Q: The target is a MerR family transcriptional regulator from Sphingomonas.

Target sequence: MAGEDRVMDQELHGIHAVADTLGITPRTLRLYEDKGLIHPVRVGNNRAYSHRDIVRMRLILRGKRLGFTLREIQEFLDLYSSDAGNDEQMHALATRCRTRIDALNLQRQALEQTVAELEELEQTARARSVPDGAVGRPPRQPYPRAGGDPG

Starting binder sequence: GPEEARKRRYEALVVQAYADQETFQEQIEQAMAGEAPRDFSDAELSEAEDLNDDLIEYLPDMIVAIMKNDLDAAEALLAPIERTIAKLRRLL

Modelled complex:
């Protein structure tokens, strides 16, 4: 019974099934294999992916969304696979996270500043929507006038 | 002051560079999905991914330089960041 459970953990999947499951293309899977991030076995001319390969791909895709390089993600995958975390490697991970957080905070500040500048421009444009000094007219009556005249 | 104005310029540059990097990432993903306006070879996409990774590595270094108020380090990073962005624009 225990051996059969372990054999199920070694079940292999084809490239198209894995790509569909992960929401990516077979081309992405081949690229990341070429970069050494995953190591599917070959069955004839076809790649076969283990459950471990699929888990590694999920972690890779998550790391890319968080803004890490493939080189950083490979380093973190090696750490994730270890039974005992290395204190220096965990500190390095925390440092990279803080740097990414700082970058995101700068982006947020820039967006907030851009919105404020556009709001000022909008107010300026609205205040100047009717040009003063239209030529060819005698002095115009400034408006509004108290007690509005029926026209 | 003058130092604060330089720091703000580097902050704006790094924010723009992160926005550019995000755009390149989307373009690479579109090309891998067959949704790009042209066909890309596997070699071209591998090069684009490597350049995108280089850019991702440079940008945190710029953040650190800005946070340490190390304006010489920040200035030194402009050329490699600009070159990497230029290569990605030509490729993609």
């Amino acid at each position: 019974m225990a051996g059969e459970d372990r054999v199920m953990d070694q079940e292999l999947h084809g490239i198209h099934a894995v790509a569909d499951t992960l929401g990516i293309t077979p081309r992405t899977l081949r690229l990341y294999e070429d970069k050494g991030l995953i190591h599917p076995v070959r069955v004839g001319n076809n790649r076969a992916y283990s459950h471990r390969d699929i888990v590694r791909m999920r972690l890779i895709l998550r790391g890319k969304r968080l803004g890490f390089t493939l080189r950083e993600i490979q380093e973190f995958l090696d750490l994730y696979s270890s039974d005992a975390g290395n204190d220096e490697q965990m500190h390095a991970l925390a440092t990279r996270c803080r740097t990414r957080i700082d970058a995101l905070n700068l982006q947020r500040q820039a967006l907030e500043q851009t919105v404020a500048e556009l709001e000022e421009l909008e107010q300026t444009a609205r205040a100047r929507s009717v040009p003063d000094g239209a030529v060819g007219r005698p002095p115009r009556q400034p408006y509004p006038r108290a007690g509005g005249d029926p026209g | 002051g003058p130092e604060e104005a330089r720091k703000r310029r580097y902050e704006a540059l790094v924010v723009q560079a992160y926005a550019d990097q995000e755009t390149f990432q989307e373009q690479i993903e579109q090309a891998m999905a067959g949704e790009a306006p042209r066909d890309f070879s596997d070699a071209e996409l591998s090069e684009a991914e490597d350049l995108n990774d280089d850019l991702i590595e440079y940008l945190p270094d710029m953040i650190v330089a800005i946070m340490k108020n190390d304006l010489d380090a920040a200035e030194a990073l402009l050329a490699p960041i600009e070159r990497t962005i230029a290569k990605l624009r030509r490729l993609l």

A: All structures and binding effects here are calculated predictions rather than measurements.

Q: Following E to K at position 49, in the binder's second helix, how does predicted binding compare with the starting design?

A: It is worse, so the starting design remains the working design. E49 forms a salt bridge with the target's K64, hydrogen bonds to its Y32 and lies against its K35 and L70. With lysine, the binder cannot be placed reliably, so the new contacts are unknown. A positive charge between target lysines is probably repelled.

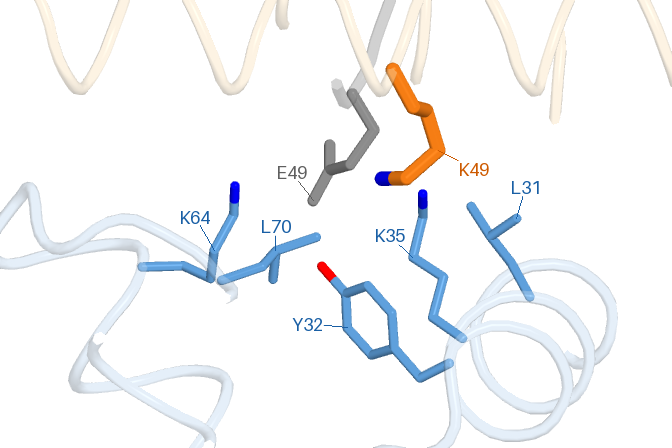
E to K at position 49 near the target's Y32, K35, K64 and L70, with the old side chain gray, the new one orange and target residues blue. The close-ups each come from a single predicted structure, whose polar contacts are dashed; a bond that most other predictions lack is treated as absent in the text.

Q: Is binding expected to get worse or better with M to L at position 32, in the first helix?

A: Better, and the working design takes on L32. Both residues make a backbone hydrogen bond to the target's T25 and touch its L31, but leucine rests against the target's R27 instead of T28. The branched, less flexible side chain may fit this patch more neatly.

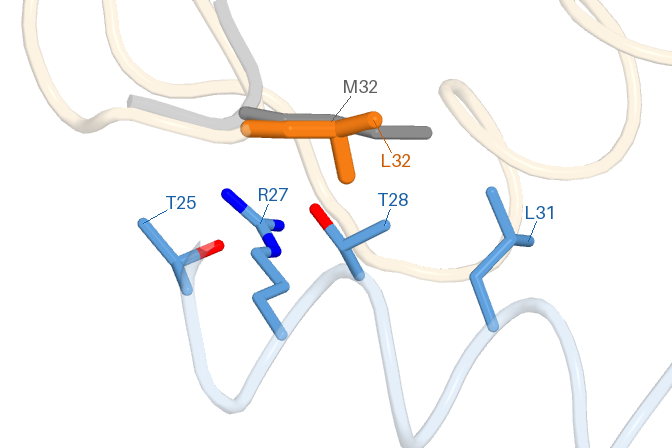
M to L at position 32, with the target's T25, R27, T28 and L31.

Q: Does Y to H at position 58, in the second helix, strengthen or weaken the modelled complex?

A: It strengthens it, so H58 is carried forward too. Neither tyrosine nor histidine makes lasting contact with the target, and the contacts leave this gain unexplained.

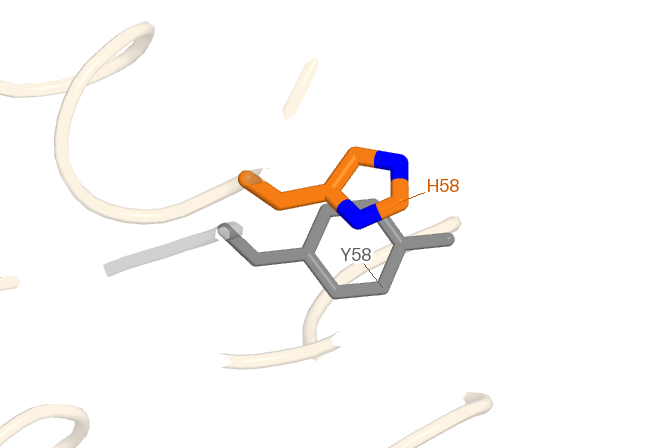
Y to H at position 58, with no target residue near enough to draw.

Q: After P to S at position 60, also in the second helix, how does the binder compare with the working design?

A: It is predicted to bind far better, and S60 is kept. Proline sits against the target's T99, whereas serine only grazes R96 and T99, and the binder's D53 loses its salt bridge to the target's K64. Added contact therefore seems an unlikely cause. Proline lacks the backbone NH used in helical hydrogen bonding, so replacing it may let the helix settle into a more suitable shape.

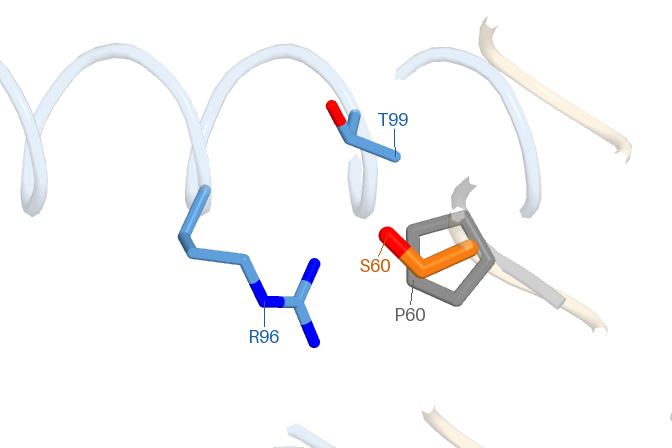
P to S at position 60, with the target's R96 and T99.

Q: Does binding get worse or better with I to V at position 63, further along that helix?

A: Most likely neither, so I63 stays. Valine is a carbon shorter but meets the same target residues, T99, D102 and A103, and the binder's V64 now reaches T99 as well. Either branched hydrophobic side chain seems able to cover this surface.

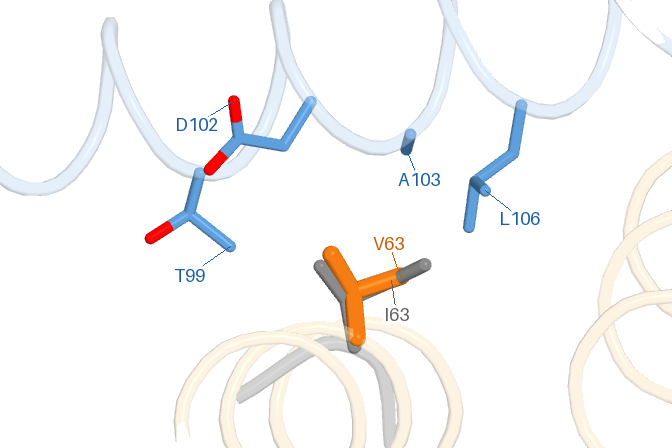
I to V at position 63, with the target's T99, D102, A103 and L106.

Q: Does V to Y at position 14, in the first helix, strengthen or weaken the predicted complex?

A: It weakens it, and V14 remains. Valine just brushes the target's L106, while tyrosine presses against both A103 and L106. The binder's Y18 gains a hydrogen bond to the target's R100 but leaves A103. The binder's E22 also loses its hydrogen bond to the target's Q107, and I63 comes off the target's T99. The ring appears to displace its neighbors from useful contacts.

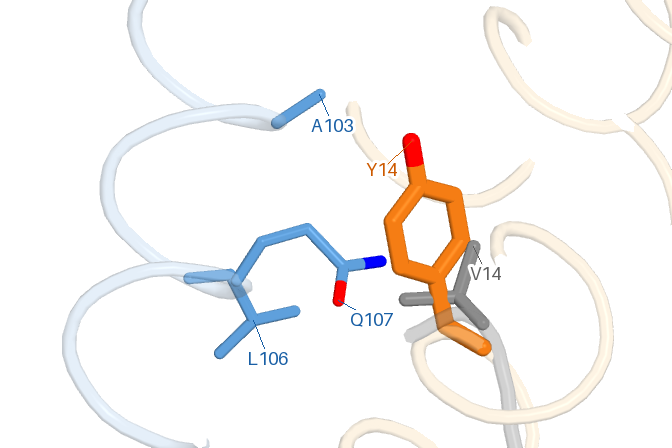
V to Y at position 14, with the target's A103, L106 and Q107.

Q: Following N to M at position 52, in the second helix, how does predicted binding compare with the working design?

A: It is comparable, and the substitution is not adopted. Asparagine has only a glancing contact with the target's K64, and methionine finds no consistent partner. The binder's Q25 gains a hydrogen bond to K64, with no clear benefit. Position 52 seems to contribute little with either side chain.

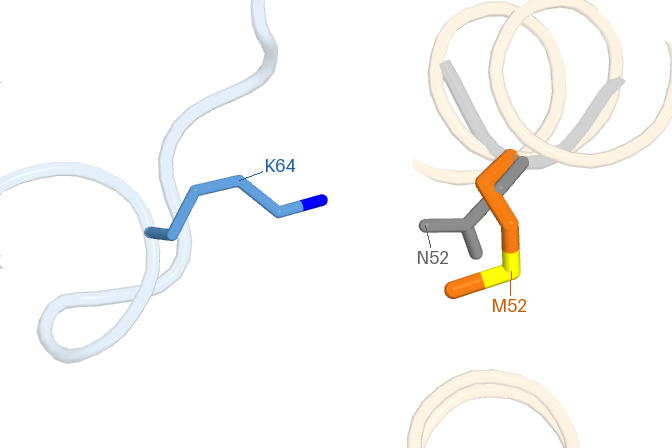
N to M at position 52, with the target's K64.

Q: Is binding worse or better with D to F at neighboring position 53?

A: Worse, according to the prediction, so D53 stays. Aspartate nestles against the target's loop residues T69 and L70 and the adjoining R71, and hydrogen bonds to the L70 backbone. Phenylalanine touches the target's K64, T69, L70 and I73 but cannot make that bond. The binder's E49 shifts from L70 to the target's L31 and Y32, and the binder's D54 loses its salt bridge with R71. The extra hydrophobic contact apparently cannot repay the lost polar interactions.

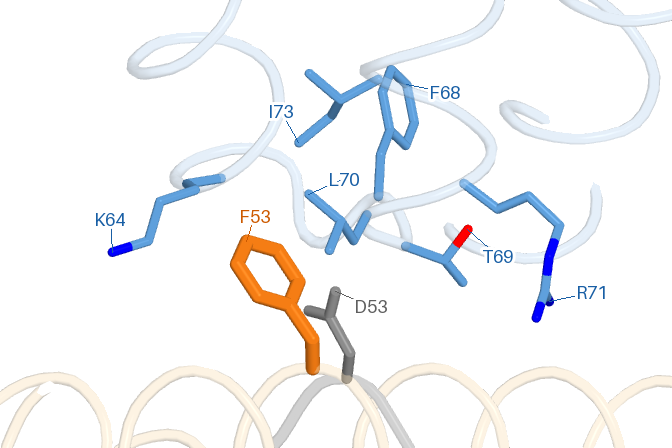
D to F at position 53, with the target's K64, T69, L70, R71 and I73.

Q: Does Y to F at position 18, in the first helix, strengthen or weaken the complex?

A: It is predicted to do neither, and Y18 remains. Both rings lie against A103 and Q107 on a target helix. Phenylalanine lacks only the hydroxyl, which suggests that this group adds little.

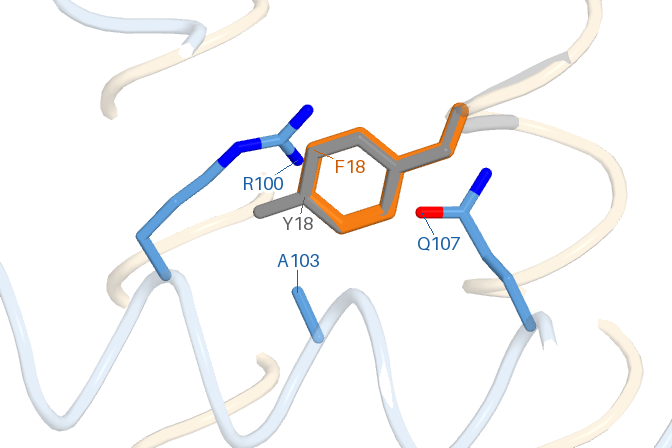
Y to F at position 18, with the target's R100, A103 and Q107.

Q: With E to Y at position 22, one helical turn along, how does the binder compare with the working design?

A: It is expected to bind about as well, so E22 stays. Glutamate hydrogen bonds to the target's Q107. Tyrosine also bonds to Q107, rests against it and adds a hydrogen bond to the target's R100. These extra contacts bring no evident gain, perhaps because water competes for the same polar groups.

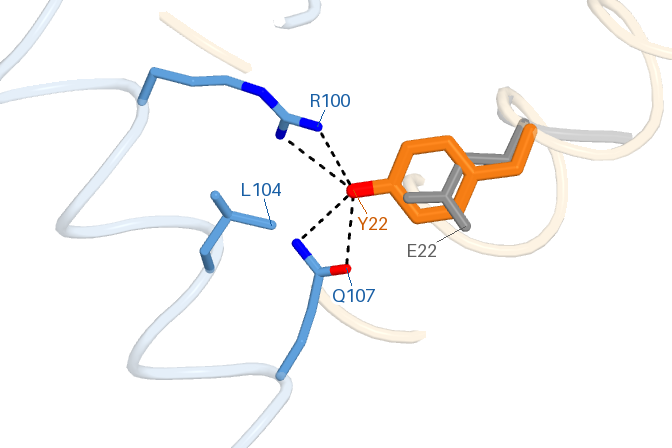
E to Y at position 22, with the target's R100, L104 and Q107.

Q: Does predicted binding get worse or better with Y to G at position 18?

A: Much worse, and the working design keeps Y18. Without a side chain, glycine loses the target's A103 and scarcely reaches Q107. Since phenylalanine is tolerated, the ring's coverage of that surface is probably what counts, though glycine may also loosen the binder's helix.

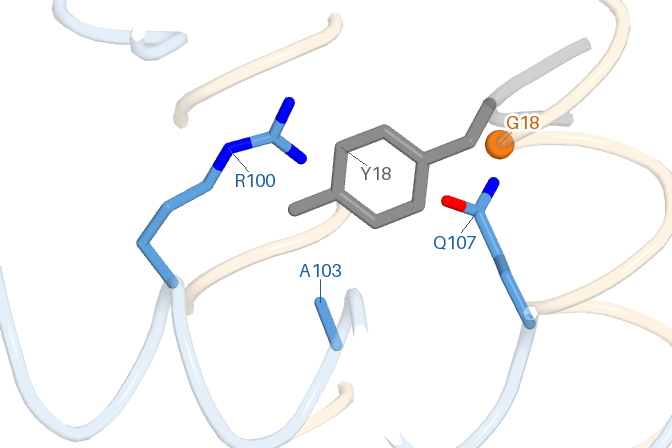
Y to G at position 18, with the target's R100, A103 and Q107.

Q: Does E to D at position 22 strengthen or weaken the modelled complex?

A: It does neither, and E22 is retained. Aspartate keeps the charge but is shorter, losing the hydrogen bond to the target's Q107 without finding another regular contact. Taken with the tyrosine trial, this suggests that binding depends little on the bonds made here.

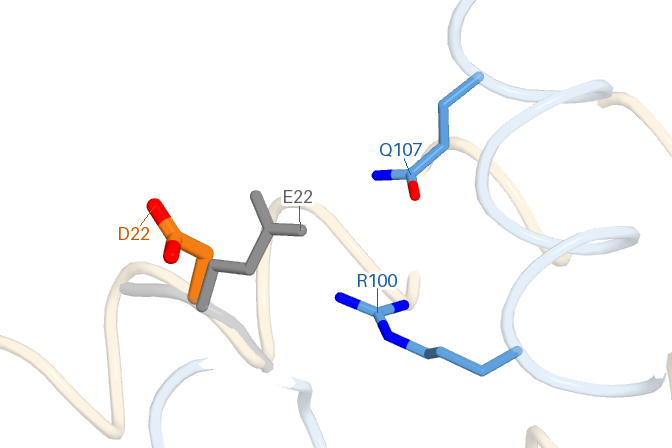
E to D at position 22, with the target's R100 and Q107.

Q: Following V to W at position 14, how does predicted binding compare with the working design?

A: It is far worse, so V14 stays. Where valine skims the target's L106, tryptophan leans on both A103 and L106. The binder's Y18 gains hydrogen bonds to the target's R100 and Q107 but loses A103, the binder's V15 leaves Q107, and I63 trades the target's T99 for L106. This resembles the tyrosine result, with a bigger ring and a bigger penalty, which points to crowding.

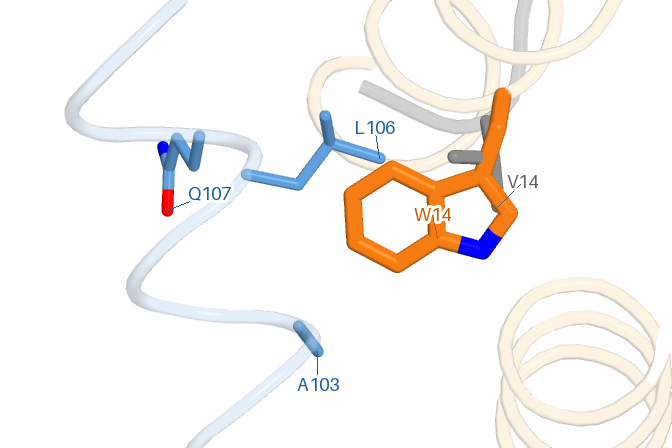
V to W at position 14, with the target's A103, L106 and Q107.

Q: Is binding worse or better with M to Y at position 67, in the second helix?

A: Neither, in the prediction, and M67 remains. Methionine lies across the target's D102 and L106. Tyrosine keeps those contacts and adds a hydrogen bond to the D102 backbone. There seems to be room for a ring here, but no clear reward for it.

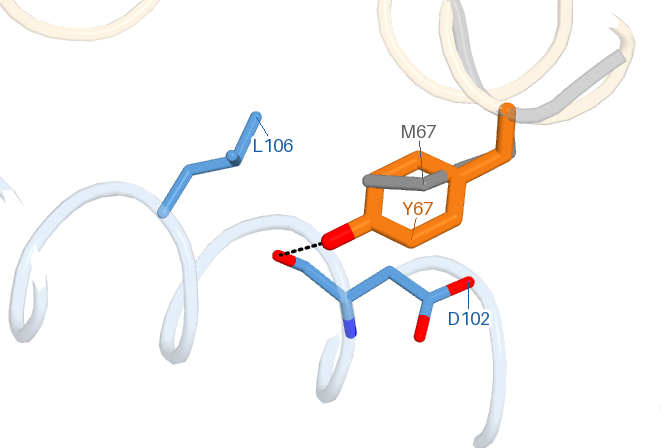
M to Y at position 67, with the target's D102 and L106.

Q: Does V to T at position 14 strengthen or weaken the predicted complex?

A: Neither, so valine is kept. Threonine sits more fully against the target's L106, while the binder's V15 loses touch with the target's Q107 and the binder's M67 with L106. Threonine is polar but about valine's size, so bulk seems to matter more than polarity at this position.

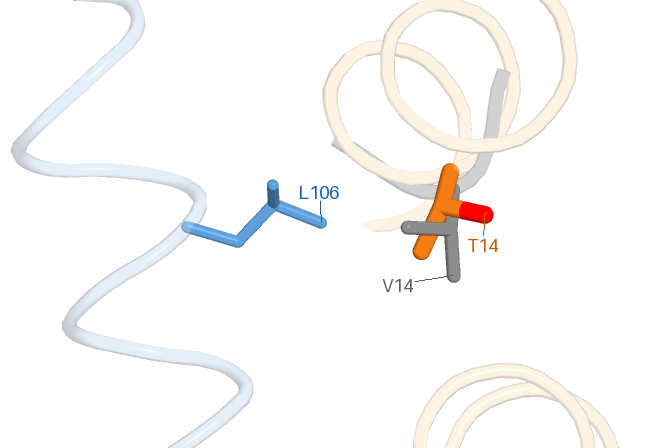
V to T at position 14, with the target's L106.

Q: After Q to E at position 25, in the first helix, how does the binder compare with the working design?

A: It is predicted to bind comparably, and Q25 stays. Glutamine hydrogen bonds to the backbone of the target's K64, while glutamate forms a salt bridge with that lysine's side chain. One polar interaction replaces another, plausibly an even trade.

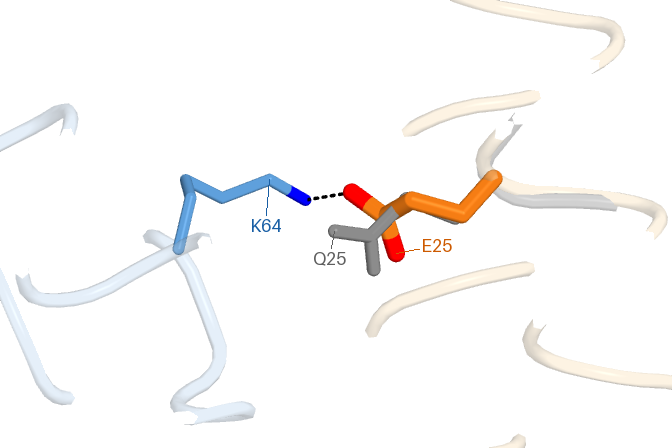
Q to E at position 25, with the target's K64.

Q: Which design comes out best overall?

A: The one carrying M to L at position 32, Y to H at position 58 and P to S at position 60. It is predicted to bind far better than the starting design, and its interface is modelled with confidence.

Its sequence is: GPEEARKRRYEALVVQAYADQETFQEQIEQALAGEAPRDFSDAELSEAEDLNDDLIEHLSDMIVAIMKNDLDAAEALLAPIERTIAKLRRLL

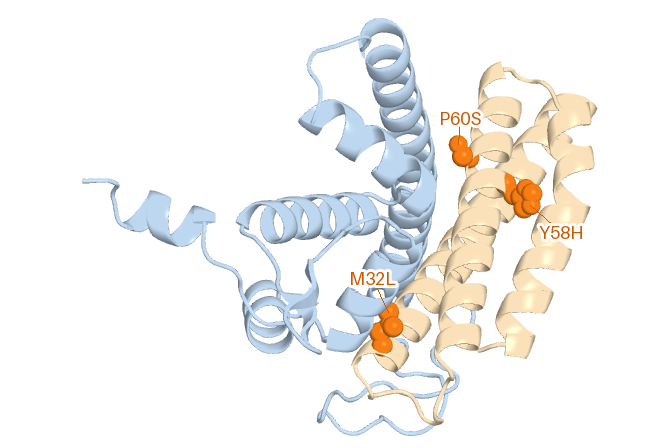
The whole final complex, with the target pale blue, the binder pale orange and side chains that differ from the start as orange spheres.

Q: What does this target want from a binder?

A: The predictions favor acidic side chains facing its basic patch. The binder's D42 pairs with the target's R27, E49 with K64, D50 with K35, and D54 and E57 with R71, while the binder's D53 bonds to the target's L70 backbone. Of these binder positions, only 49 and 53 are tested, and the results argue against lysine at 49 and phenylalanine at 53.

Along the target helix running from T99 to Q107, the predictions favor well-fitted hydrophobic coverage. On the binder, that means an aromatic ring rather than glycine at 18, isoleucine or valine at 63, and methionine or tyrosine at 67. Position 14 should stay small, avoiding bulky rings.

Elsewhere on the binder, they favor leucine at 32 against the target's R27 and L31, serine over proline at 60 and, for reasons the contacts do not reveal, histidine at 58. Positions 22, 25 and 52 tolerate the substitutions tried, and extra contacts alone are no guarantee of stronger predicted binding.